Q: The target is a dihydroneopterin aldolase/epimerase domain-containing protein from Bacteroidota.

Its sequence: MLTVSVMNALFNAPVGLYPQEAHTMNKIQIDLKVSTPADIQSLPMIDYTVLYAMIKEVMQAPHKTLETIVTAVYHKVKALHKETSVSIHVRKLNPPISGILDYTEVSFAD

The starting minibinder: NPLLDVENMTPEEKAEAAQRLRRMLEQHFNYLKGYFIYIAELEEEGSEEAARQIIETKKAIVETLDNIKEATEMLKELQ

Computed backbone of the complex, before any changes:
Amino acid sequence: MLTVSVMNALFNAPVGLYPQEAHTMNKIQIDLKVSTPADIQSLPMIDYTVLYAMIKEVMQAPHKTLETIVTAVYHKVKALHKETSVSIHVRKLNPPISGILDYTEVSFAD
Amino acid sequence: NPLLDVENMTPEEKAEAAQRLRRMLEQHFNYLKGYFIYIAELEEEGSEEAARQIIETKKAIVETLDNIKEATEMLKELQ
Repeated sequence: MLTVSVMNALFNAPVGLYPQEAHTMNKIQIDLKVSTPADIQSLPMIDYTVLYAMIKEVMQAPHKTLETIVTAVYHKVKALHKETSVSIHVRKLNPPISGILDYTEVSFAD
Repeated sequence: NPLLDVENMTPEEKAEAAQRLRRMLEQHFNYLKGYFIYIAELEEEGSEEAARQIIETKKAIVETLDNIKEATEMLKELQ
């Protein structure tokens, strides 16, 4: 099993459903893992710089939810690496909600 | 989540908890700045919808201030 990972990719973006959240810059943290069965003698090429560029491109568009970020990253990875397994975690750090917590997270894996 | 059990924390655990709280405080002050900028824009607009949004934004400010107060009190306990 070959896994190529982009871990702790950090972005500042306004993410949220409420209008006042368009004026708050949230710290968004993304982990991406792309996996495929592989022979150690002939490892396939999965370029982590391309994976990071995909995440960066997704984060340049507006998002109202963490789920849309997850969906967008998933589809970009699958468009290039259709036969791979994908694991995505998207975190909103220190979110502007009532209470003390480190982050909220949405994740998806196939 | 962190209920601070300060009597059972190592110095390293205290330092990590304090660092997380300081990052949270910094981010919450940034939220306050954004909310006040939004209110200023809404006051300039002056519509009935803008007035309603000012009320909702003030509620978000109060929640943010409550979080700041709680985080500050937690930091004092780590001293």

A: All structures and binding outcomes here are computed predictions, not measurements.

Q: The first step changes the binder's isoleucine 37 to valine and glutamate 70 to alanine. What happens?

A: Predicted affinity is about the same, so the starting design remains the baseline, the best so far. Ile37 only grazes the target's His23, and valine has no lasting contact. Ala70 rests against the target's Ile100 as glutamate does, suggesting that this contact needs no negative charge.

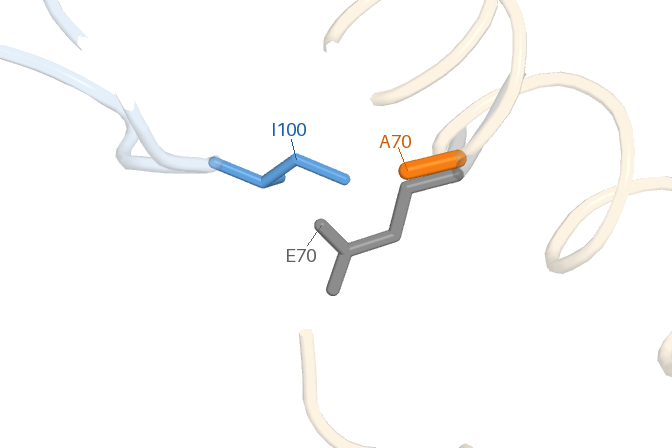
Glutamate 70 to alanine near the target's Ile100, with the old side chain gray, the new one orange and the target blue. The close-ups each come from a single predicted structure, whose polar contacts are dashed; the discussion ignores those that don't recur across predictions.

Q: What about methionine 24 to isoleucine with glutamate 70 to serine?

A: The pair scores below the baseline and is dropped. Met24 lies against the target's Asn94 and Ile100, and Glu70 against Ile100, but the variant has no reliable placement. Branching near the backbone may make isoleucine awkward in this helix, though neither mutation can be singled out.

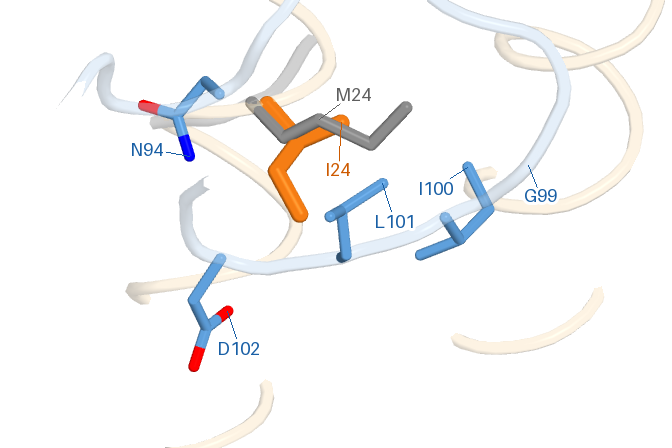
Methionine 24 to isoleucine, with the target's Asn94, Ile100 and Asp102.

Q: And glutamine 53 to aspartate with glutamate 63 to isoleucine?

A: The modelled interface improves, and both mutations enter the baseline. In the second helix, Glu63 hardly reaches the target's Ser98, whereas Ile63 packs against both Ile97 and Ser98. Asp53 keeps glutamine's contact with the target's Pro19. Elsewhere, binder Gln27 and Ala60 gain contacts with target Lys27 and Gln20, respectively, while binder Glu41 loses its hydrogen bond to His23 and binder Tyr31 leaves Thr24. A nonpolar side chain plausibly suits the loop around Ile97, but the credit belongs to the pair.

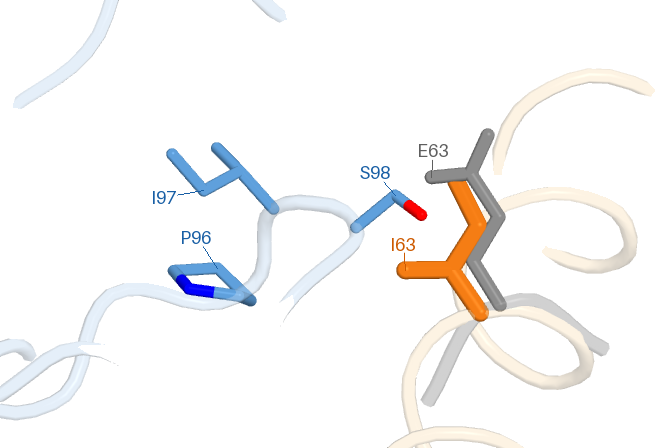
Glutamate 63 to isoleucine beside the target's Pro96, Ile97 and Ser98.

Q: Next come tyrosine 31 to phenylalanine, isoleucine 63 to arginine, asparagine 67 to glutamine and methionine 74 to isoleucine. How do they fare?

A: They are predicted to destabilize the complex greatly and are discarded. In the baseline, Tyr31 hydrogen-bonds to the target backbone at Asn94, and Asn67 does so at Ile97 and Gly99, while Ile63 and Met74 lean on the same loop. The variant's position is too uncertain to show which change matters most.

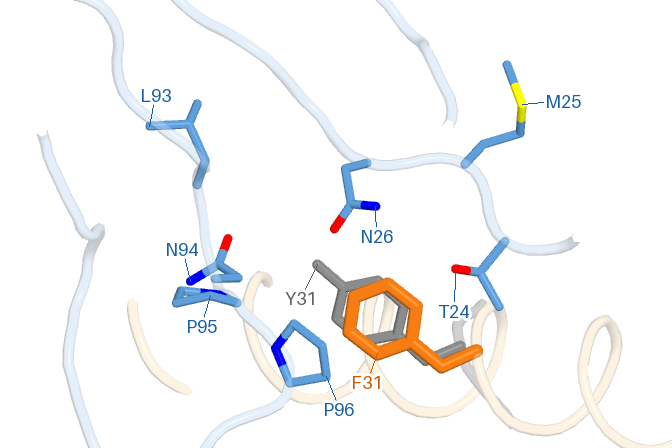
Tyrosine 31 to phenylalanine, with the target's Asn94, Pro95 and Pro96.

Q: What do arginine 23 to lysine and glutamine 27 to tyrosine do?

A: Predicted affinity decreases, so the baseline stands. Either residue at 23 merely brushes the target's Asn94. Tyr27 adds packing against the target's Leu93 but gives up glutamine's hydrogen bond to the Met25 backbone, and binder Met24 loses touch with Asn94. The ring apparently does not make up for these losses.

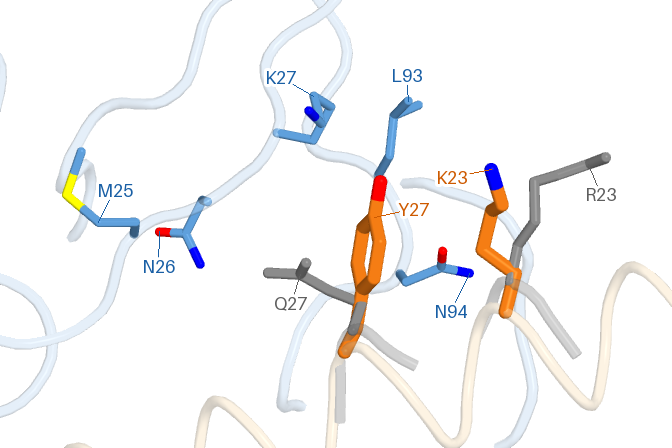
Glutamine 27 to tyrosine and arginine 23 to lysine near the target's Met25, Lys27, Leu93 and Asn94.

Q: How about leucine 21 to phenylalanine with asparagine 67 to glutamine?

A: This variant is predicted to bind more weakly and is set aside. Phe21 packs against the target's Ile100, which leucine only skims. Gln67 retains the backbone hydrogen bond to the target's Gly99 but not to Ile97, and the binder's Met24, Ile63 and Met74 all lose some packing. Glutamine's extra carbon may misalign the amide, although the bulky ring could also contribute.

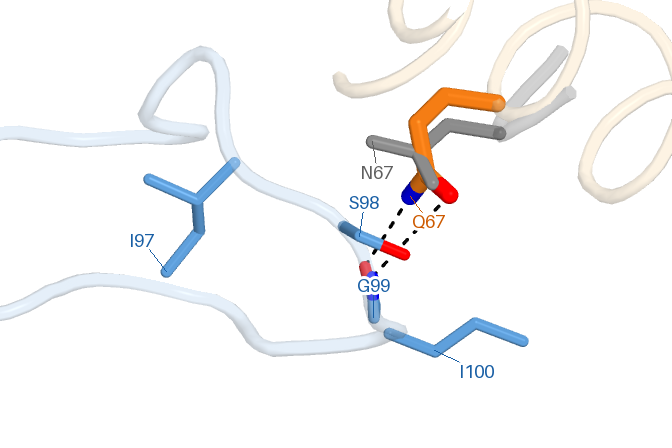
Asparagine 67 to glutamine beside the target's Ile97 through Ile100.

Q: What follows from asparagine 1 to valine, tyrosine 31 to phenylalanine, tyrosine 38 to leucine and asparagine 67 to arginine?

A: The design scores far below the baseline, and nothing is kept. Asn1 has no stable contact beforehand, but Tyr38 covers the target's Pro19, Gln20 and His23, and Tyr31 and Asn67 bond to the target backbone. No trustworthy arrangement emerges, perhaps because several anchors change at once.

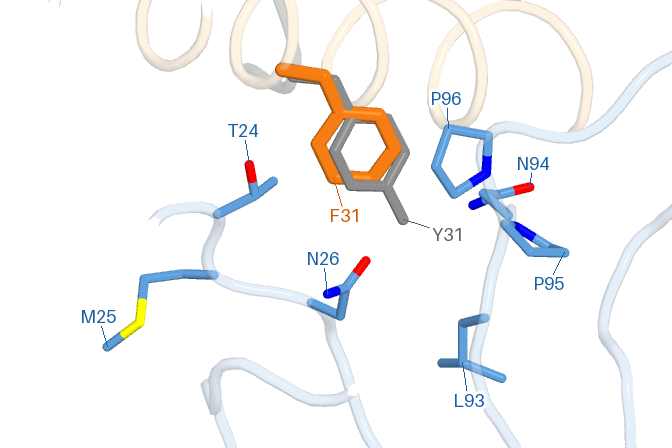
Tyrosine 31 to phenylalanine amid the target's Thr24, Asn26 and Asn94.

Q: And tyrosine 31 to phenylalanine alone?

A: The modelled interface deteriorates, so tyrosine stays. Phenylalanine still meets the target's Pro96 and now touches Thr24 and Asn26, but loses Pro95 and the hydrogen bond to the Asn94 backbone. Binder Ala60 also parts from target Gln20. Since only a hydroxyl is removed, that group appears to matter, probably by bonding and positioning the ring.

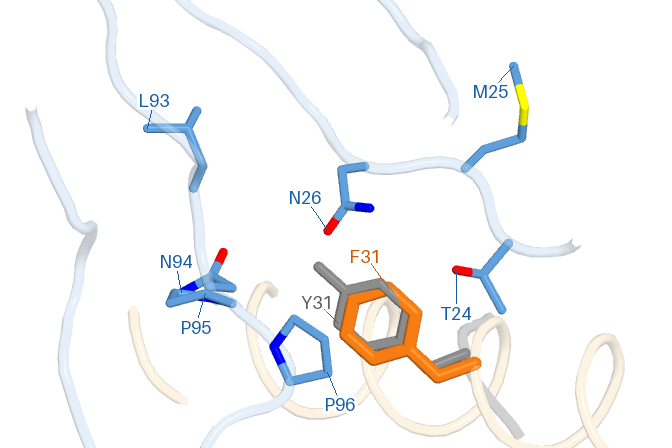
Tyrosine 31 to phenylalanine, with the target's Thr24, Asn26, Asn94 and Pro96.

Q: What about methionine 24 to serine and glutamate 48 to proline?

A: They score about level with the baseline and are not adopted. Neither residue at 48 holds a target contact. Ser24 scarcely reaches the target's Asn94 and Ile100, but binder His28 picks up the former and binder Asn67 the latter, which may offset the loss of methionine's packing.

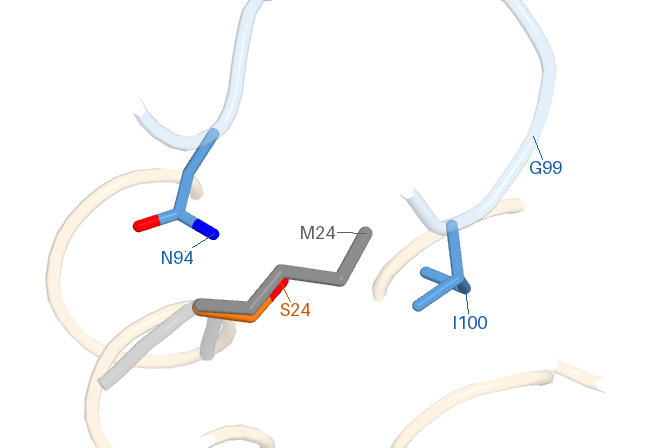
Methionine 24 to serine near the target's Asn94, Gly99 and Ile100.

Q: The next step combines asparagine 1 to aspartate, glutamate 56 to aspartate, asparagine 67 to methionine and glutamate 70 to glutamine. What is the result?

A: It is predicted to destabilize the complex, leaving the baseline in place. Met67 lies against the target's Ser98 and Gly99 but cannot reproduce asparagine's backbone hydrogen bonds. Gln70 retains only a faint contact with the target's Ile100, and binder Met24 loses Asn94. Positions 1 and 56 remain peripheral. The missing amide at 67 is a plausible cause, though it is not isolated.

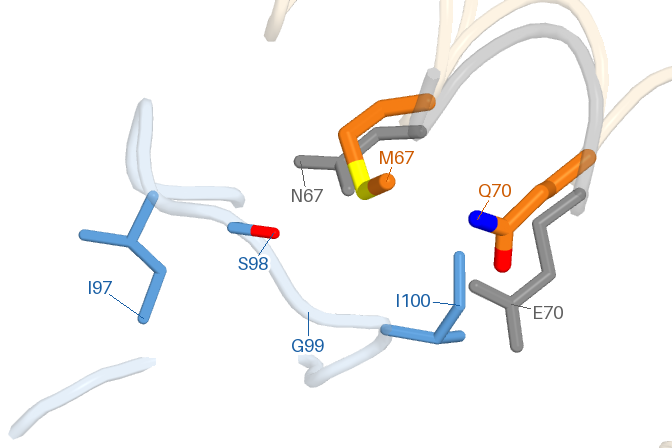
Asparagine 67 to methionine and glutamate 70 to glutamine along the target's Ile97 through Ile100.

Q: What does threonine 64 to valine do?

A: Predicted affinity increases, and Val64 joins the baseline. Both side chains only graze the target's Pro96, so the contacts do not explain the gain. Replacing a hydroxyl with a methyl may suit nonpolar surroundings while preserving shape.

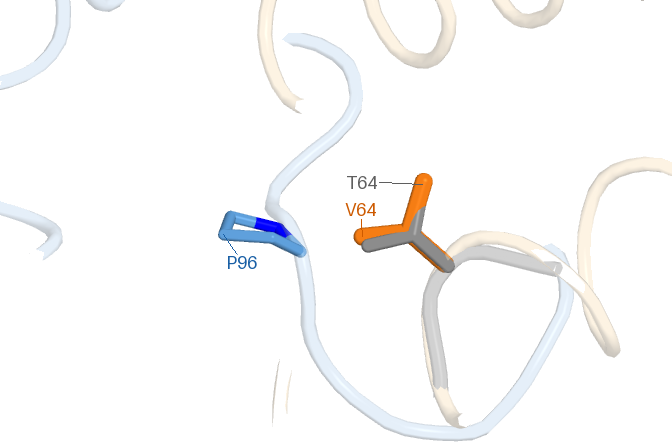
Threonine 64 to valine beside the target's Pro96.

Q: And histidine 28 to leucine with aspartate 53 to tryptophan?

A: The modelled interface deteriorates sharply, and both are dropped. Trp53 reaches the target's Tyr18 as well as Pro19, but Leu28 abandons histidine's contact with the target's Asn94. Binder Tyr31 switches its hydrogen bond from the Asn94 backbone to Asn26, binder Asn30 bonds to the Met25 backbone, and binder Ala60 leaves Gln20. This suggests an unfavorable shift in seating that either mutation could cause.

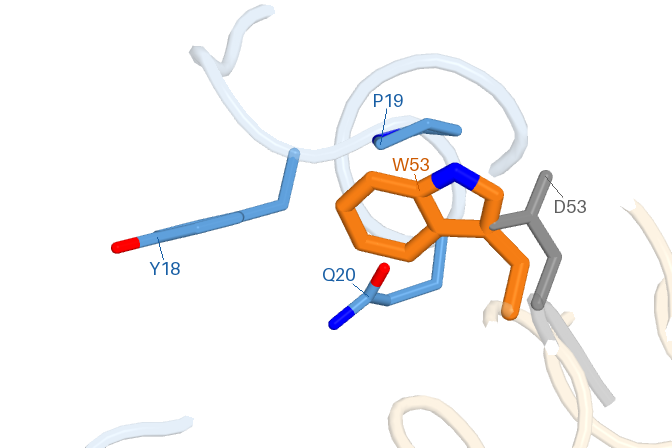
Aspartate 53 to tryptophan, with the target's Tyr18, Pro19 and Gln20.

Q: How does alanine 40 to arginine fare?

A: Predicted affinity is essentially unchanged, and the baseline keeps alanine. Neither side chain at this first-helix position engages the target, so the added charge presumably has little to act on.

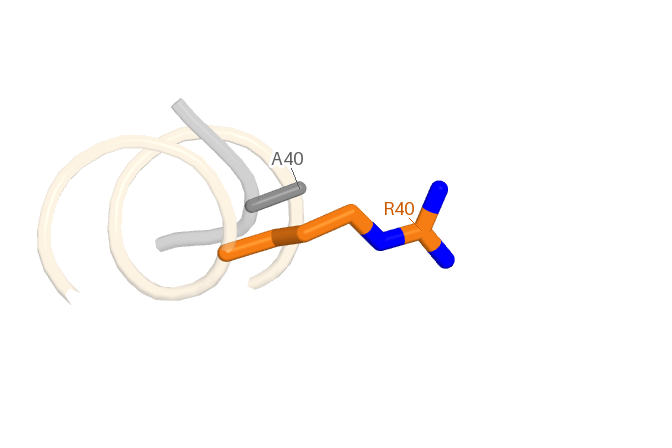
Alanine 40 to arginine, with no target residue near enough to draw.

Q: What about tyrosine 31 to lysine?

A: The binder is predicted to bind far more weakly, so Tyr31 remains. Of tyrosine's packing against the target's Thr24, Pro95 and Pro96, lysine preserves only Pro96, and the Asn94 backbone bond disappears. Binder Gln27 also trades its hydrogen bond to Met25 for one to Asn94. A flexible, charged chain seems a poor substitute for a flat ring against prolines.

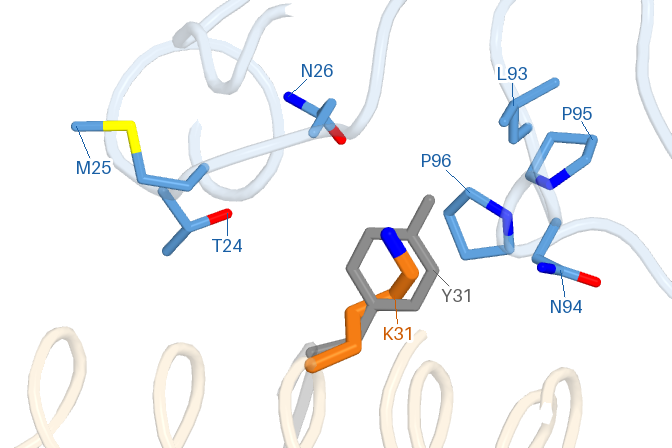
Tyrosine 31 to lysine near the target's Thr24, Asn94, Pro95 and Pro96.

Q: And methionine 24 to alanine?

A: It scores roughly the same as the baseline, which stays as it is. Alanine loses the target's Ile100 and only brushes Asn94, while binder Asn67 gains contact with Ile100. As with serine, methionine's bulk looks dispensable.

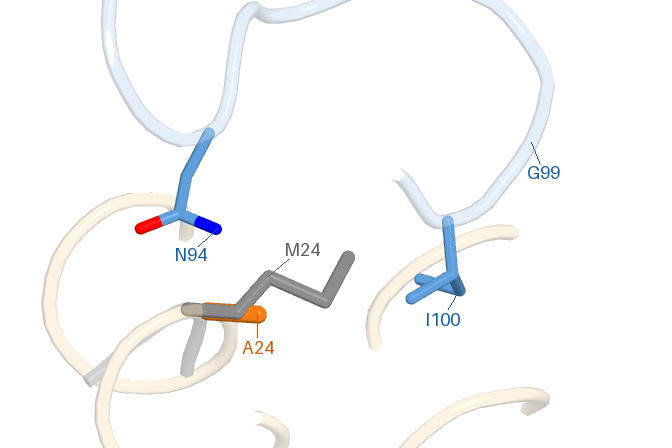
Methionine 24 to alanine, with the target's Asn94, Gly99 and Ile100.

Q: What happens with glutamine 27 to leucine, tyrosine 31 to alanine, glycine 34 to aspartate and glutamate 70 to aspartate?

A: Predicted affinity decreases steeply, and none is retained. Leu27 keeps its packing but cannot bond to the target's Met25 backbone, and Ala31 is left just skimming the target's Asn94. Asp34 settles against the target's Thr24, and Asp70 stays on Ile100. Losing the tyrosine probably contributes, given the single mutations at that position.

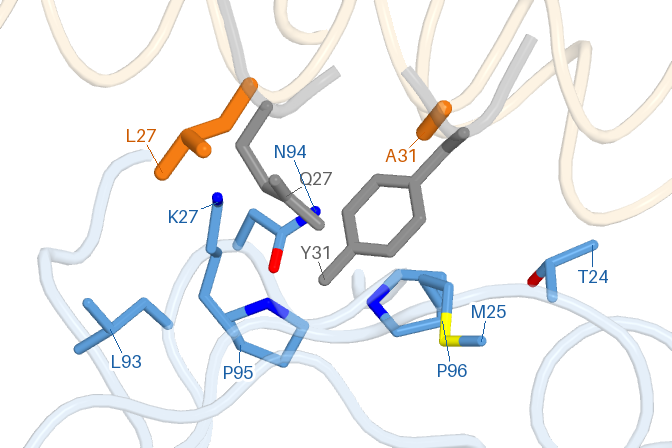
Glutamine 27 to leucine and tyrosine 31 to alanine near the target's Met25, Lys27, Asn94 and Pro96.

Q: What about methionine 24 to alanine, isoleucine 37 to arginine, glutamate 70 to arginine and glutamate 73 to serine?

A: Together they are predicted to stabilize the complex and become the baseline. Where Ile37 has no lasting contact, the longer Arg37 hydrogen-bonds to the target's His23 backbone. Ala24 and Arg70 exchange packing for glancing contacts, binder Asn67 gains the target's Ile100, and position 73 stays off the interface. Alanine alone is neutral, so the new bond or the more positive charge may help, but their effects cannot be separated.

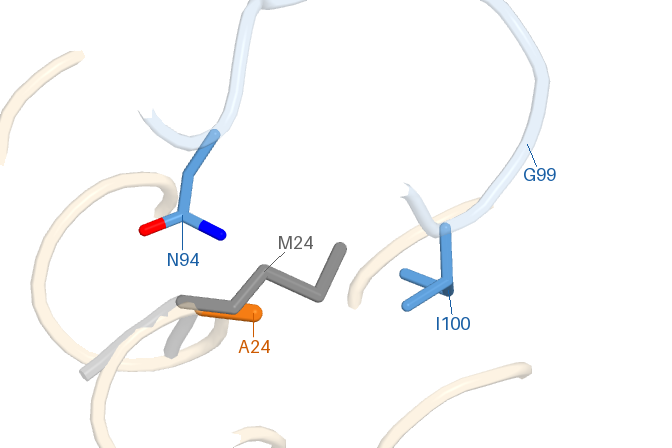
Methionine 24 to alanine beside the target's Asn94, Gly99 and Ile100.

Q: Which design is best overall?

A: This last one, which scores far above the start and has a confidently modelled interface. It carries Ala24, Arg37, Asp53, Ile63, Val64, Arg70 and Ser73.

Its sequence: NPLLDVENMTPEEKAEAAQRLRRALEQHFNYLKGYFRYIAELEEEGSEEAARDIIETKKAIVIVLDNIKRATSMLKELQ

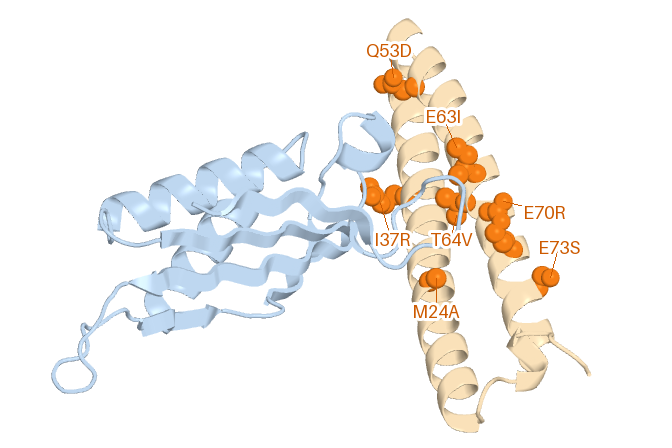
The final complex, with the target pale blue, the binder pale orange and side chains that differ from the start as orange spheres.

Q: What does this target want from a binder?

A: The predictions favor hydrogen bonds to the target's backbone, surrounded by close packing. The clearest case is binder Tyr31, with its ring on the target's Pro95 and Pro96 and its hydroxyl bonded to Asn94. A short amide is favored at binder position 67, bonding to the target's Ile97 and Gly99. Every design replacing it scores lower, though always with other mutations present. Nearby, the predictions favor nonpolar Val64 and Ile63, the latter judged only alongside Asp53.

Binder Gln27 and His28 rest on the target's Asn94. Across the target's stretch from Pro19 to Thr24, the best model uses the binder's aromatic Tyr35 and Tyr38, the smaller Asp53, Thr57 and Ala60, and a long hydrogen-bond donor, Arg37. Binder position 24 tolerates small residues, and position 70 need not be acidic.

The predictions argue against replacing Tyr31, even with phenylalanine, and against adding bulk at the expense of backbone hydrogen bonds: designs with new rings at binder positions 21, 27 or 53 each gain local packing, lose such a bond and score lower.